# Mutating a nanobody against a DUF985 protein

Our target is a DUF985 domain-containing protein from Parvularculaceae.

Here is its sequence: MRQLTAEDVIAEFRLLPHPFDGWYARIETSVAHPVRYHYLIRSGEYAAWHRTGGRLVVTHIDGAPLTLTLSDGGRATRSHILHESREHSCMVEDTEWRTWESLGHWSLMIVSAERKSHFLRWSLAPDDWHPEPG

And here is the starting nanobody, numbered sequentially: EVQLAESGGGLVEPGGSLRLSCAASGRTFSDLIMGWGRQAPGKQRELVATITTDGGTRYVDSVKGRFTISRDNAKNTVYLQMNSLKPEDTAVYYCNAAWESEDGELEQSWGQGTQVTVSS

Predicted structure:
Amino acid sequence: MRQLTAEDVIAEFRLLPHPFDGWYARIETSVAHPVRYHYLIRSGEYAAWHRTGGRLVVTHIDGAPLTLTLSDGGRATRSHILHESREHSCMVEDTEWRTWESLGHWSLMIVSAERKSHFLRWSLAPDDWHPEPG
Amino acid sequence: EVQLAESGGGLVEPGGSLRLSCAASGRTFSDLIMGWGRQAPGKQRELVATITTDGGTRYVDSVKGRFTISRDNAKNTVYLQMNSLKPEDTAVYYCNAAWESEDGELEQSWGQGTQVTVSS
Repeated sequence: MRQLTAEDVIAEFRLLPHPFDGWYARIETSVAHPVRYHYLIRSGEYAAWHRTGGRLVVTHIDGAPLTLTLSDGGRATRSHILHESREHSCMVEDTEWRTWESLGHWSLMIVSAERKSHFLRWSLAPDDWHPEPG
Repeated sequence: EVQLAESGGGLVEPGGSLRLSCAASGRTFSDLIMGWGRQAPGKQRELVATITTDGGTRYVDSVKGRFTISRDNAKNTVYLQMNSLKPEDTAVYYCNAAWESEDGELEQSWGQGTQVTVSS
């Protein structure tokens, strides 16, 4: 069997380009909360360091493992490798700067947010900003 | 409800430069996240450059260092300066605007597109 490409997944899930990298679509459910999104990152794509207005839960569901790197208040970082056979989800607090990237051709996640804007509206760090070294 | 009008596309030789412009109307420009996407034949449309409401920028790796996005809020206009153009940059380039709707949804609008052709 052929392996799915990122383009196959984007087409299948009807994902839209996210303004700050990656591809997303809302997951429609009968419950109002949490609001959930598919989110896909391809090889060579990454989320710039950013925060959102609320807490997120990031869950890996398919593809290569995802590296999720967090920094509370811009201080020293910690990293999680998300994959179904290991740690598959991580809670991200609204005070934590974060970035993520795929360790392979693509990674597909579900991102859960209390409100639509908590995922879709990012506060970006400056282009050359990094958390302070430990 | 956001109208976008691109200009500046054309035919250019490899190594050349072009500057794209996009005028936006219909919503307060300073509230818009602006961007440029492109779609080559047989490929999905991809955003290649984005500029936030406060001027932060983001580029895909394939254009970083060659393309520069900027905005002029007084003119309701976003620009894409494209330098060191390659045949791989041949695509229809689309202006993109994104904003938060009243119900919290991220909404996007795309322009009609302008053709950029880099002759090989």

All the structures and binding outcomes we discuss are computed, not measured.

## CDR2 and the CDR3 leucine

We begin with G56I, in CDR2. Set against the starting sequence, this mutant is predicted to be a stronger binder. Glycine has no lasting contact here, whereas isoleucine rests against target L124 and P126, so the gain probably comes from covering nonpolar surface. Although nanobody L47 loses touch with target P19, this becomes the parent sequence, the one we build on.

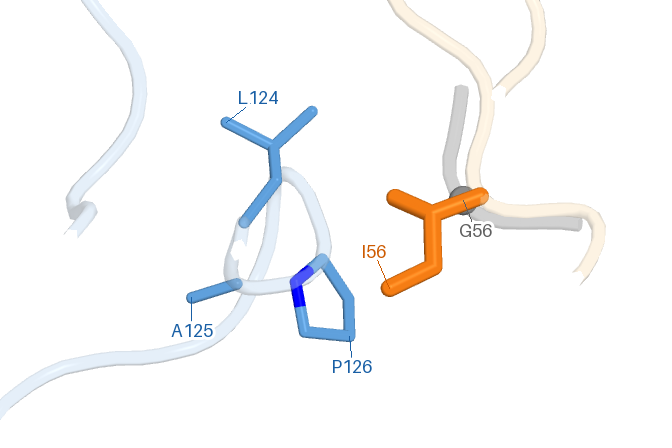
G56I beside target L124, A125 and P126, with the old side chain gray, the new one orange and target residues blue. Here and below, any dashes link polar atoms that lie close in one sampled model; some don't hold up in repeat predictions, and the text doesn't count them.

Now L106E, in CDR3: predicted binding deteriorates sharply versus the parent sequence. Leucine lies against the rings of target P19 and Y24, while the mutant cannot be placed reliably. Burying a charge among those rings is presumably costly.

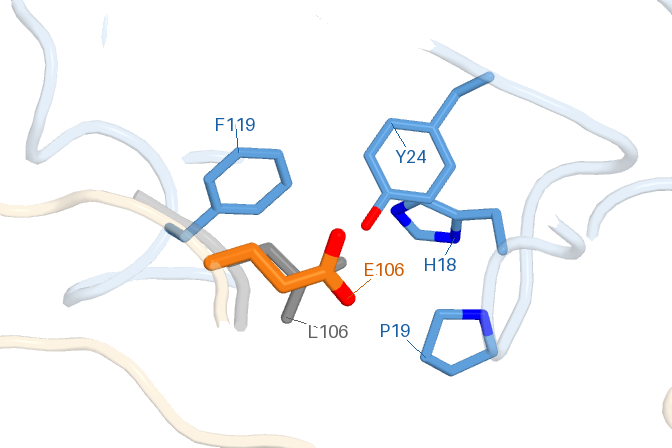
L106E laid onto the parent's pose, near target H18, P19, Y24 and F119.

Relative to the parent sequence, L106Q seems to disfavor complex formation in the prediction. Glutamine keeps target P19 and meets L120, but gives up Y24. A polar amide appears to be a poor substitute for leucine's hydrocarbon tip.

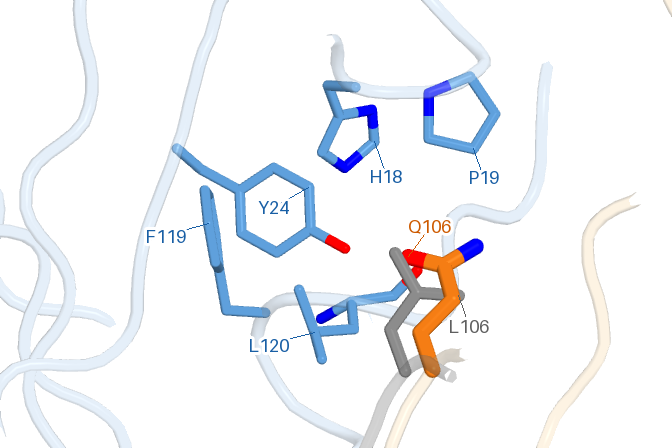
L106Q among target H18, P19, Y24, F119 and L120.

Back in CDR2, the mutation is R58S, and the computed verdict is that it destabilizes binding. Arginine lies along target F20, A48 and L124 and hydrogen bonds to the backbone of Y46. Serine only grazes target F20, Y46 and L124, and is probably too short to do more.

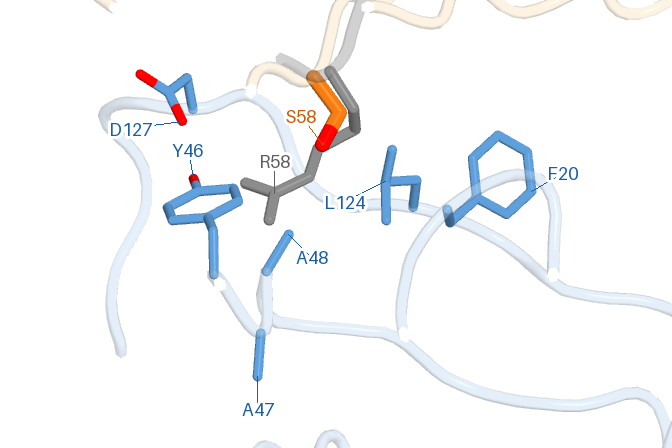
R58S with target F20, Y46, A48, L124 and D127.

The L106P mutant, set against the parent sequence, is predicted to be a far weaker binder. Where leucine sits on target P19 and Y24, we now have no trustworthy arrangement to inspect. Proline has less reach and constrains the backbone, and either could upset this stretch of CDR3.

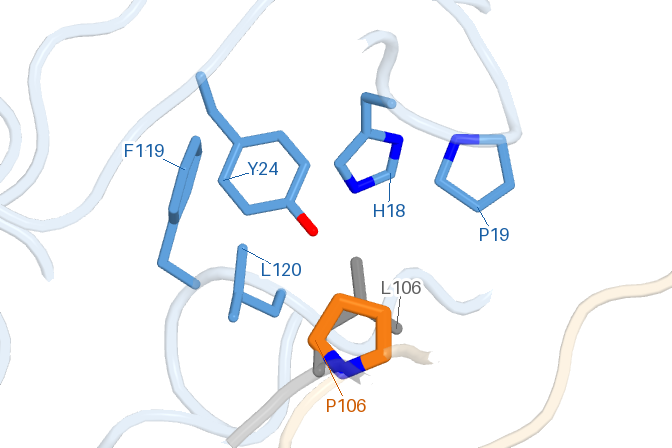
L106P near target H18, P19, Y24, F119 and L120.

Next, T57K in CDR2: predicted binding holds about steady. Threonine and lysine both merely brush target D127, so the added positive charge finds no salt bridge. The parent sequence keeps its threonine.

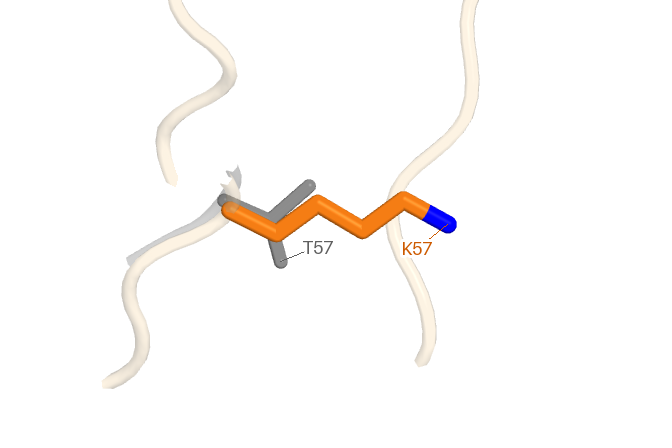
T57K, with no target residue close enough to be drawn.

## The acidic stretch of CDR3 and position 58

Relative to the parent sequence, G104D is predicted to favor complex formation. Glycine only skims target K116 and S117, while aspartate settles against both, and an acid plausibly suits the nearby lysine. Elsewhere, the backbone of nanobody D103 gains a hydrogen bond to target K116, nanobody R58 gains one to the backbone of target F20, and nanobody L47 returns to target P19. The benefit may therefore be spread out. G104D joins G56I in the parent sequence.

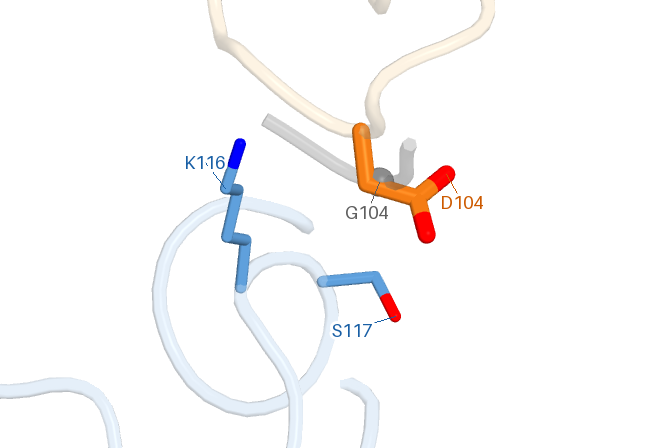
G104D beside target K116 and S117.

For R58Y, the modelled effect on binding is destabilizing. Tyrosine still touches target F20 and adds packing and a hydrogen bond with D21, while nanobody T57 bonds to target D127. But arginine's hydrogen bond to the F20 backbone goes, as does the packing of nanobody D104 on target K116. The losses apparently outweigh the gains.

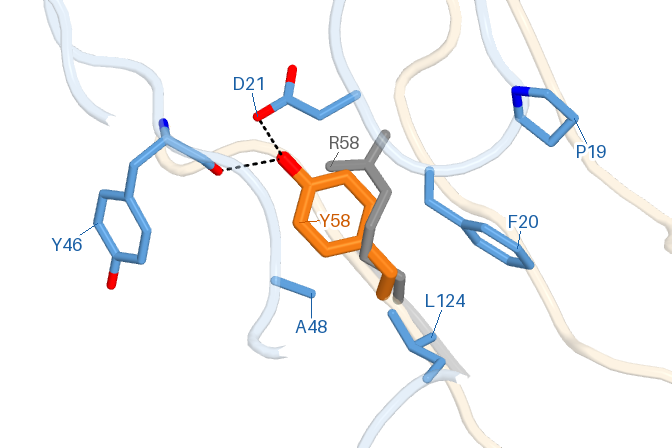
R58Y with target F20, D21, Y46, A48 and L124.

The R58S mutant, now set against the parent sequence carrying G104D, is again expected to be a weaker binder. Arginine's packing and hydrogen bond at target F20 give way to glancing contact with F20 and L124, which again suggests that reach matters.

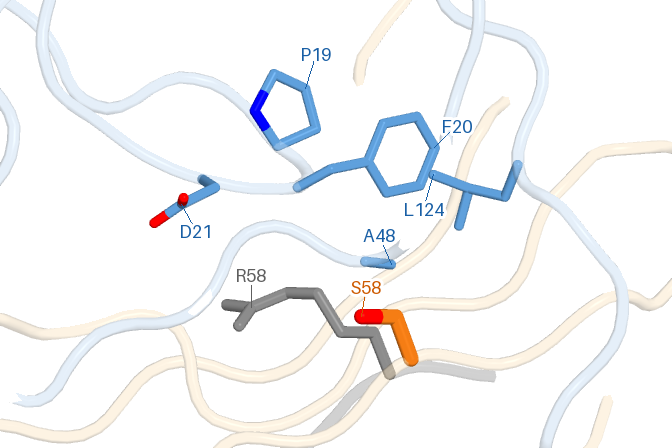
R58S near target P19, F20, D21, A48 and L124.

Then E105T, in CDR3: computed binding deteriorates versus the parent sequence. Glutamate forms salt bridges with target R26 and K116 and leans on the lysine, whereas threonine offers just a hydrogen bond to R26. Its neighbors adjust, with nanobody D103 trading a backbone bond to target K116 for bonds to R26, and nanobody D104 leaving target S117 and bonding to Y37. Threonine may be too small to replace what is lost.

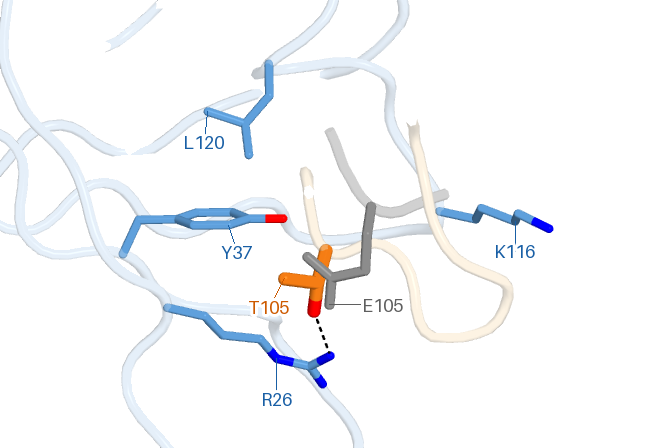
E105T with target R26, Y37, K116 and L120.

## The loops around target P17, F20 and R26

Relative to the parent sequence, I33W in CDR1 is predicted to disfavor complex formation. Tryptophan keeps isoleucine's contact with target F20 and adds W122. However, nanobody L106 loses its backbone hydrogen bond to target Y24 and its contact with L120, so the bulky ring may be nudging CDR3 out of place.

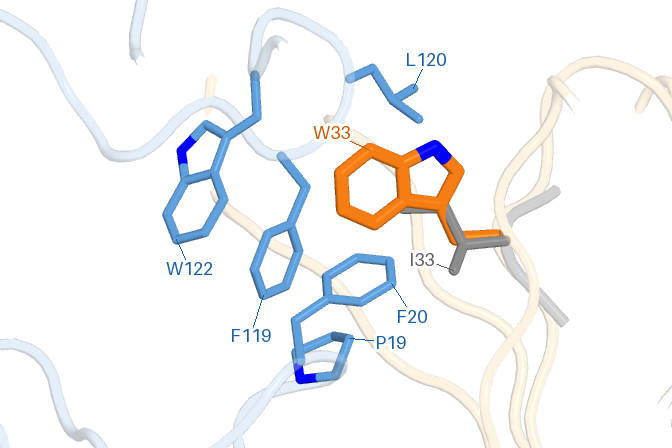
I33W among target P19, F20, L120 and W122.

We turn to Q108N, in CDR3, and the predicted verdict is destabilizing for binding. Glutamine hydrogen bonds to the backbone of target P17, while asparagine makes no persistent contact. The amide is the same, but with one methylene fewer it seems to fall short.

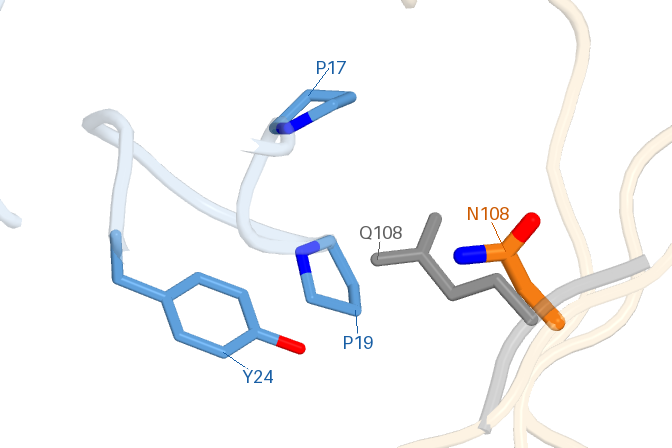
Q108N near target P17, P19 and Y24.

The L106T mutant, set against the parent sequence, is modelled as a much weaker binder. Leucine here nestles among target P19, Y24 and L120, with its backbone bonded to Y24. The mutant finds no convincing binding position, perhaps because a short, polar side chain cannot fill that space.

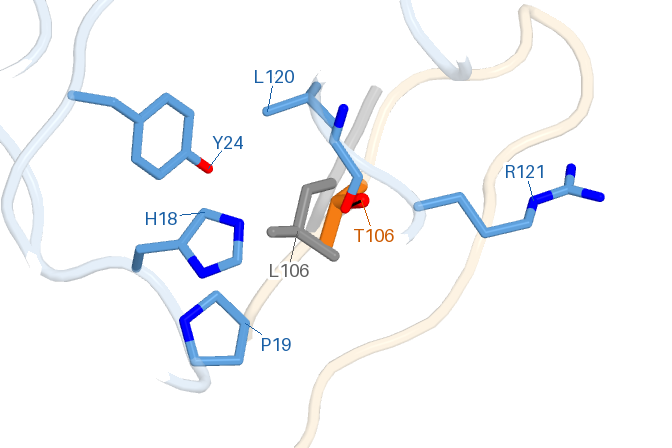
L106T with target H18, P19, Y24, L120 and R121.

Now E105Y: predicted binding improves over the parent sequence. Glutamate's salt bridges to target R26 and K116 disappear, but tyrosine lies against target R26, V35 and Y37 and hydrogen bonds to the backbones of I27 and R36. A broad ring with a polar tip seems worth more here than the charge.

Other contacts shift too. Nanobody R58 exchanges its bond to target F20 for contact with A48 and a salt bridge to D127. Nanobody D103 drops its backbone bond to target K116 and pairs with R26, and nanobody E100 loses its bridge to target R121. We carry E105Y forward.

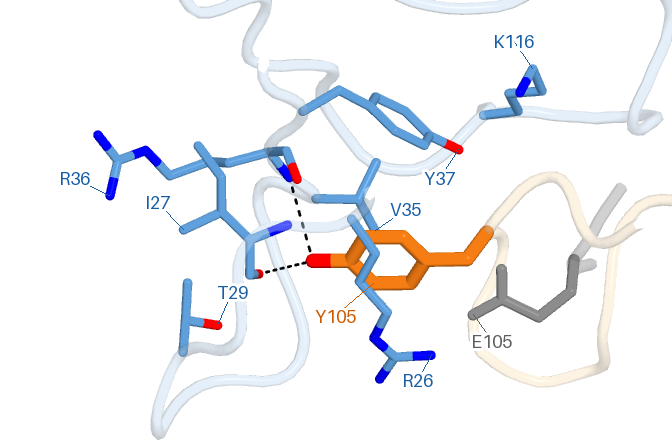
E105Y among target R26, I27, V35, R36, Y37 and K116.

Relative to this parent sequence, I33T is predicted to disfavor complex formation strongly. Isoleucine presses on target F20, whereas threonine hardly reaches P19, F20 or L120. Nanobody D104 also loses a salt bridge to target R115. The phenyl ring of F20 probably needs a larger, greasier partner than threonine.

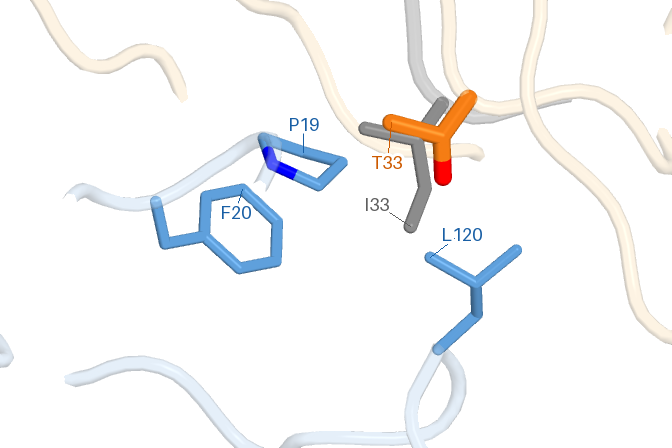
I33T beside target P19, F20 and L120.

With R58E, the computed effect on binding is severely destabilizing. In the parent sequence, arginine forms salt bridges with target D21 and D127, bonds to the Y46 backbone and touches A48. We get no dependable structure for the mutant complex, but repulsion between glutamate and those aspartates is a reasonable guess.

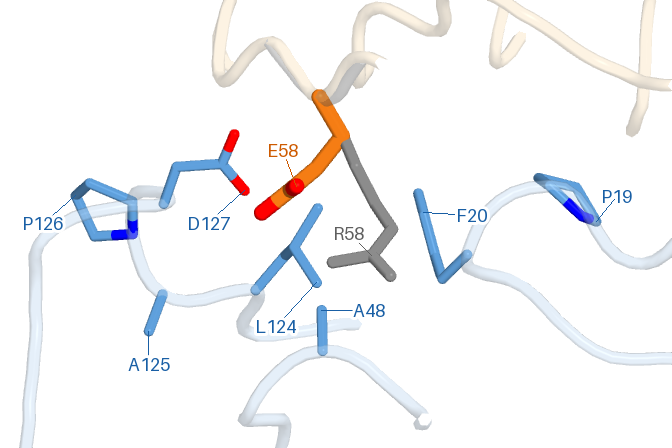
R58E laid onto the parent's pose, near target F20, A48, L124 and D127.

## The whole interface

Our best design combines G56I, G104D and E105Y. It is predicted to bind far better than the starting nanobody, with a confidently modelled interface.

Here is its sequence: EVQLAESGGGLVEPGGSLRLSCAASGRTFSDLIMGWGRQAPGKQRELVATITTDGITRYVDSVKGRFTISRDNAKNTVYLQMNSLKPEDTAVYYCNAAWESEDDYLEQSWGQGTQVTVSS

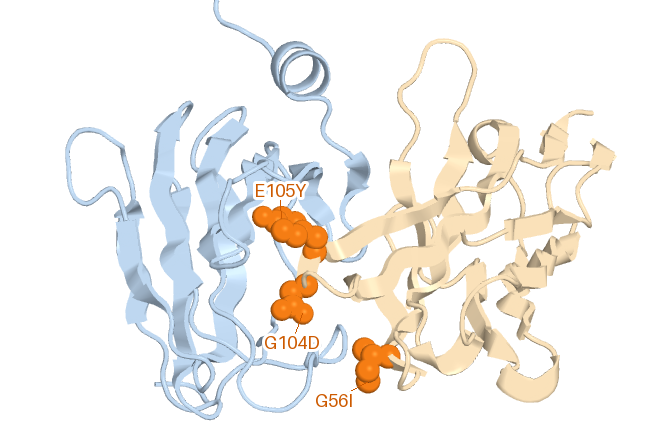
The final complex, with the target pale blue, the nanobody pale orange and the side chains changed by G56I, G104D and E105Y as orange spheres.

So what does this target want from a binder? The predictions favor well-fitted nonpolar side chains: leucine at 106 against target P19 and Y24, isoleucine at 33 against target F20, and isoleucine at 56 over target L124 and P126.

Around these, they favor side chains that reach polar partners. That means arginine at 58 near target D21 and D127, glutamine at 108 for the target's P17 backbone, and aspartate at 104, which in the best design meets target H33 and R115. At 105 they prefer tyrosine, which combines packing with hydrogen bonds to the target's backbone.

They argue against polar residues or proline at 106, against serine, tyrosine and especially glutamate at 58, and against shortening 105 or 108. At 33, both a bulkier ring and a smaller polar group are predicted to weaken binding, so the side chain there seems to need a medium size as well as a nonpolar surface.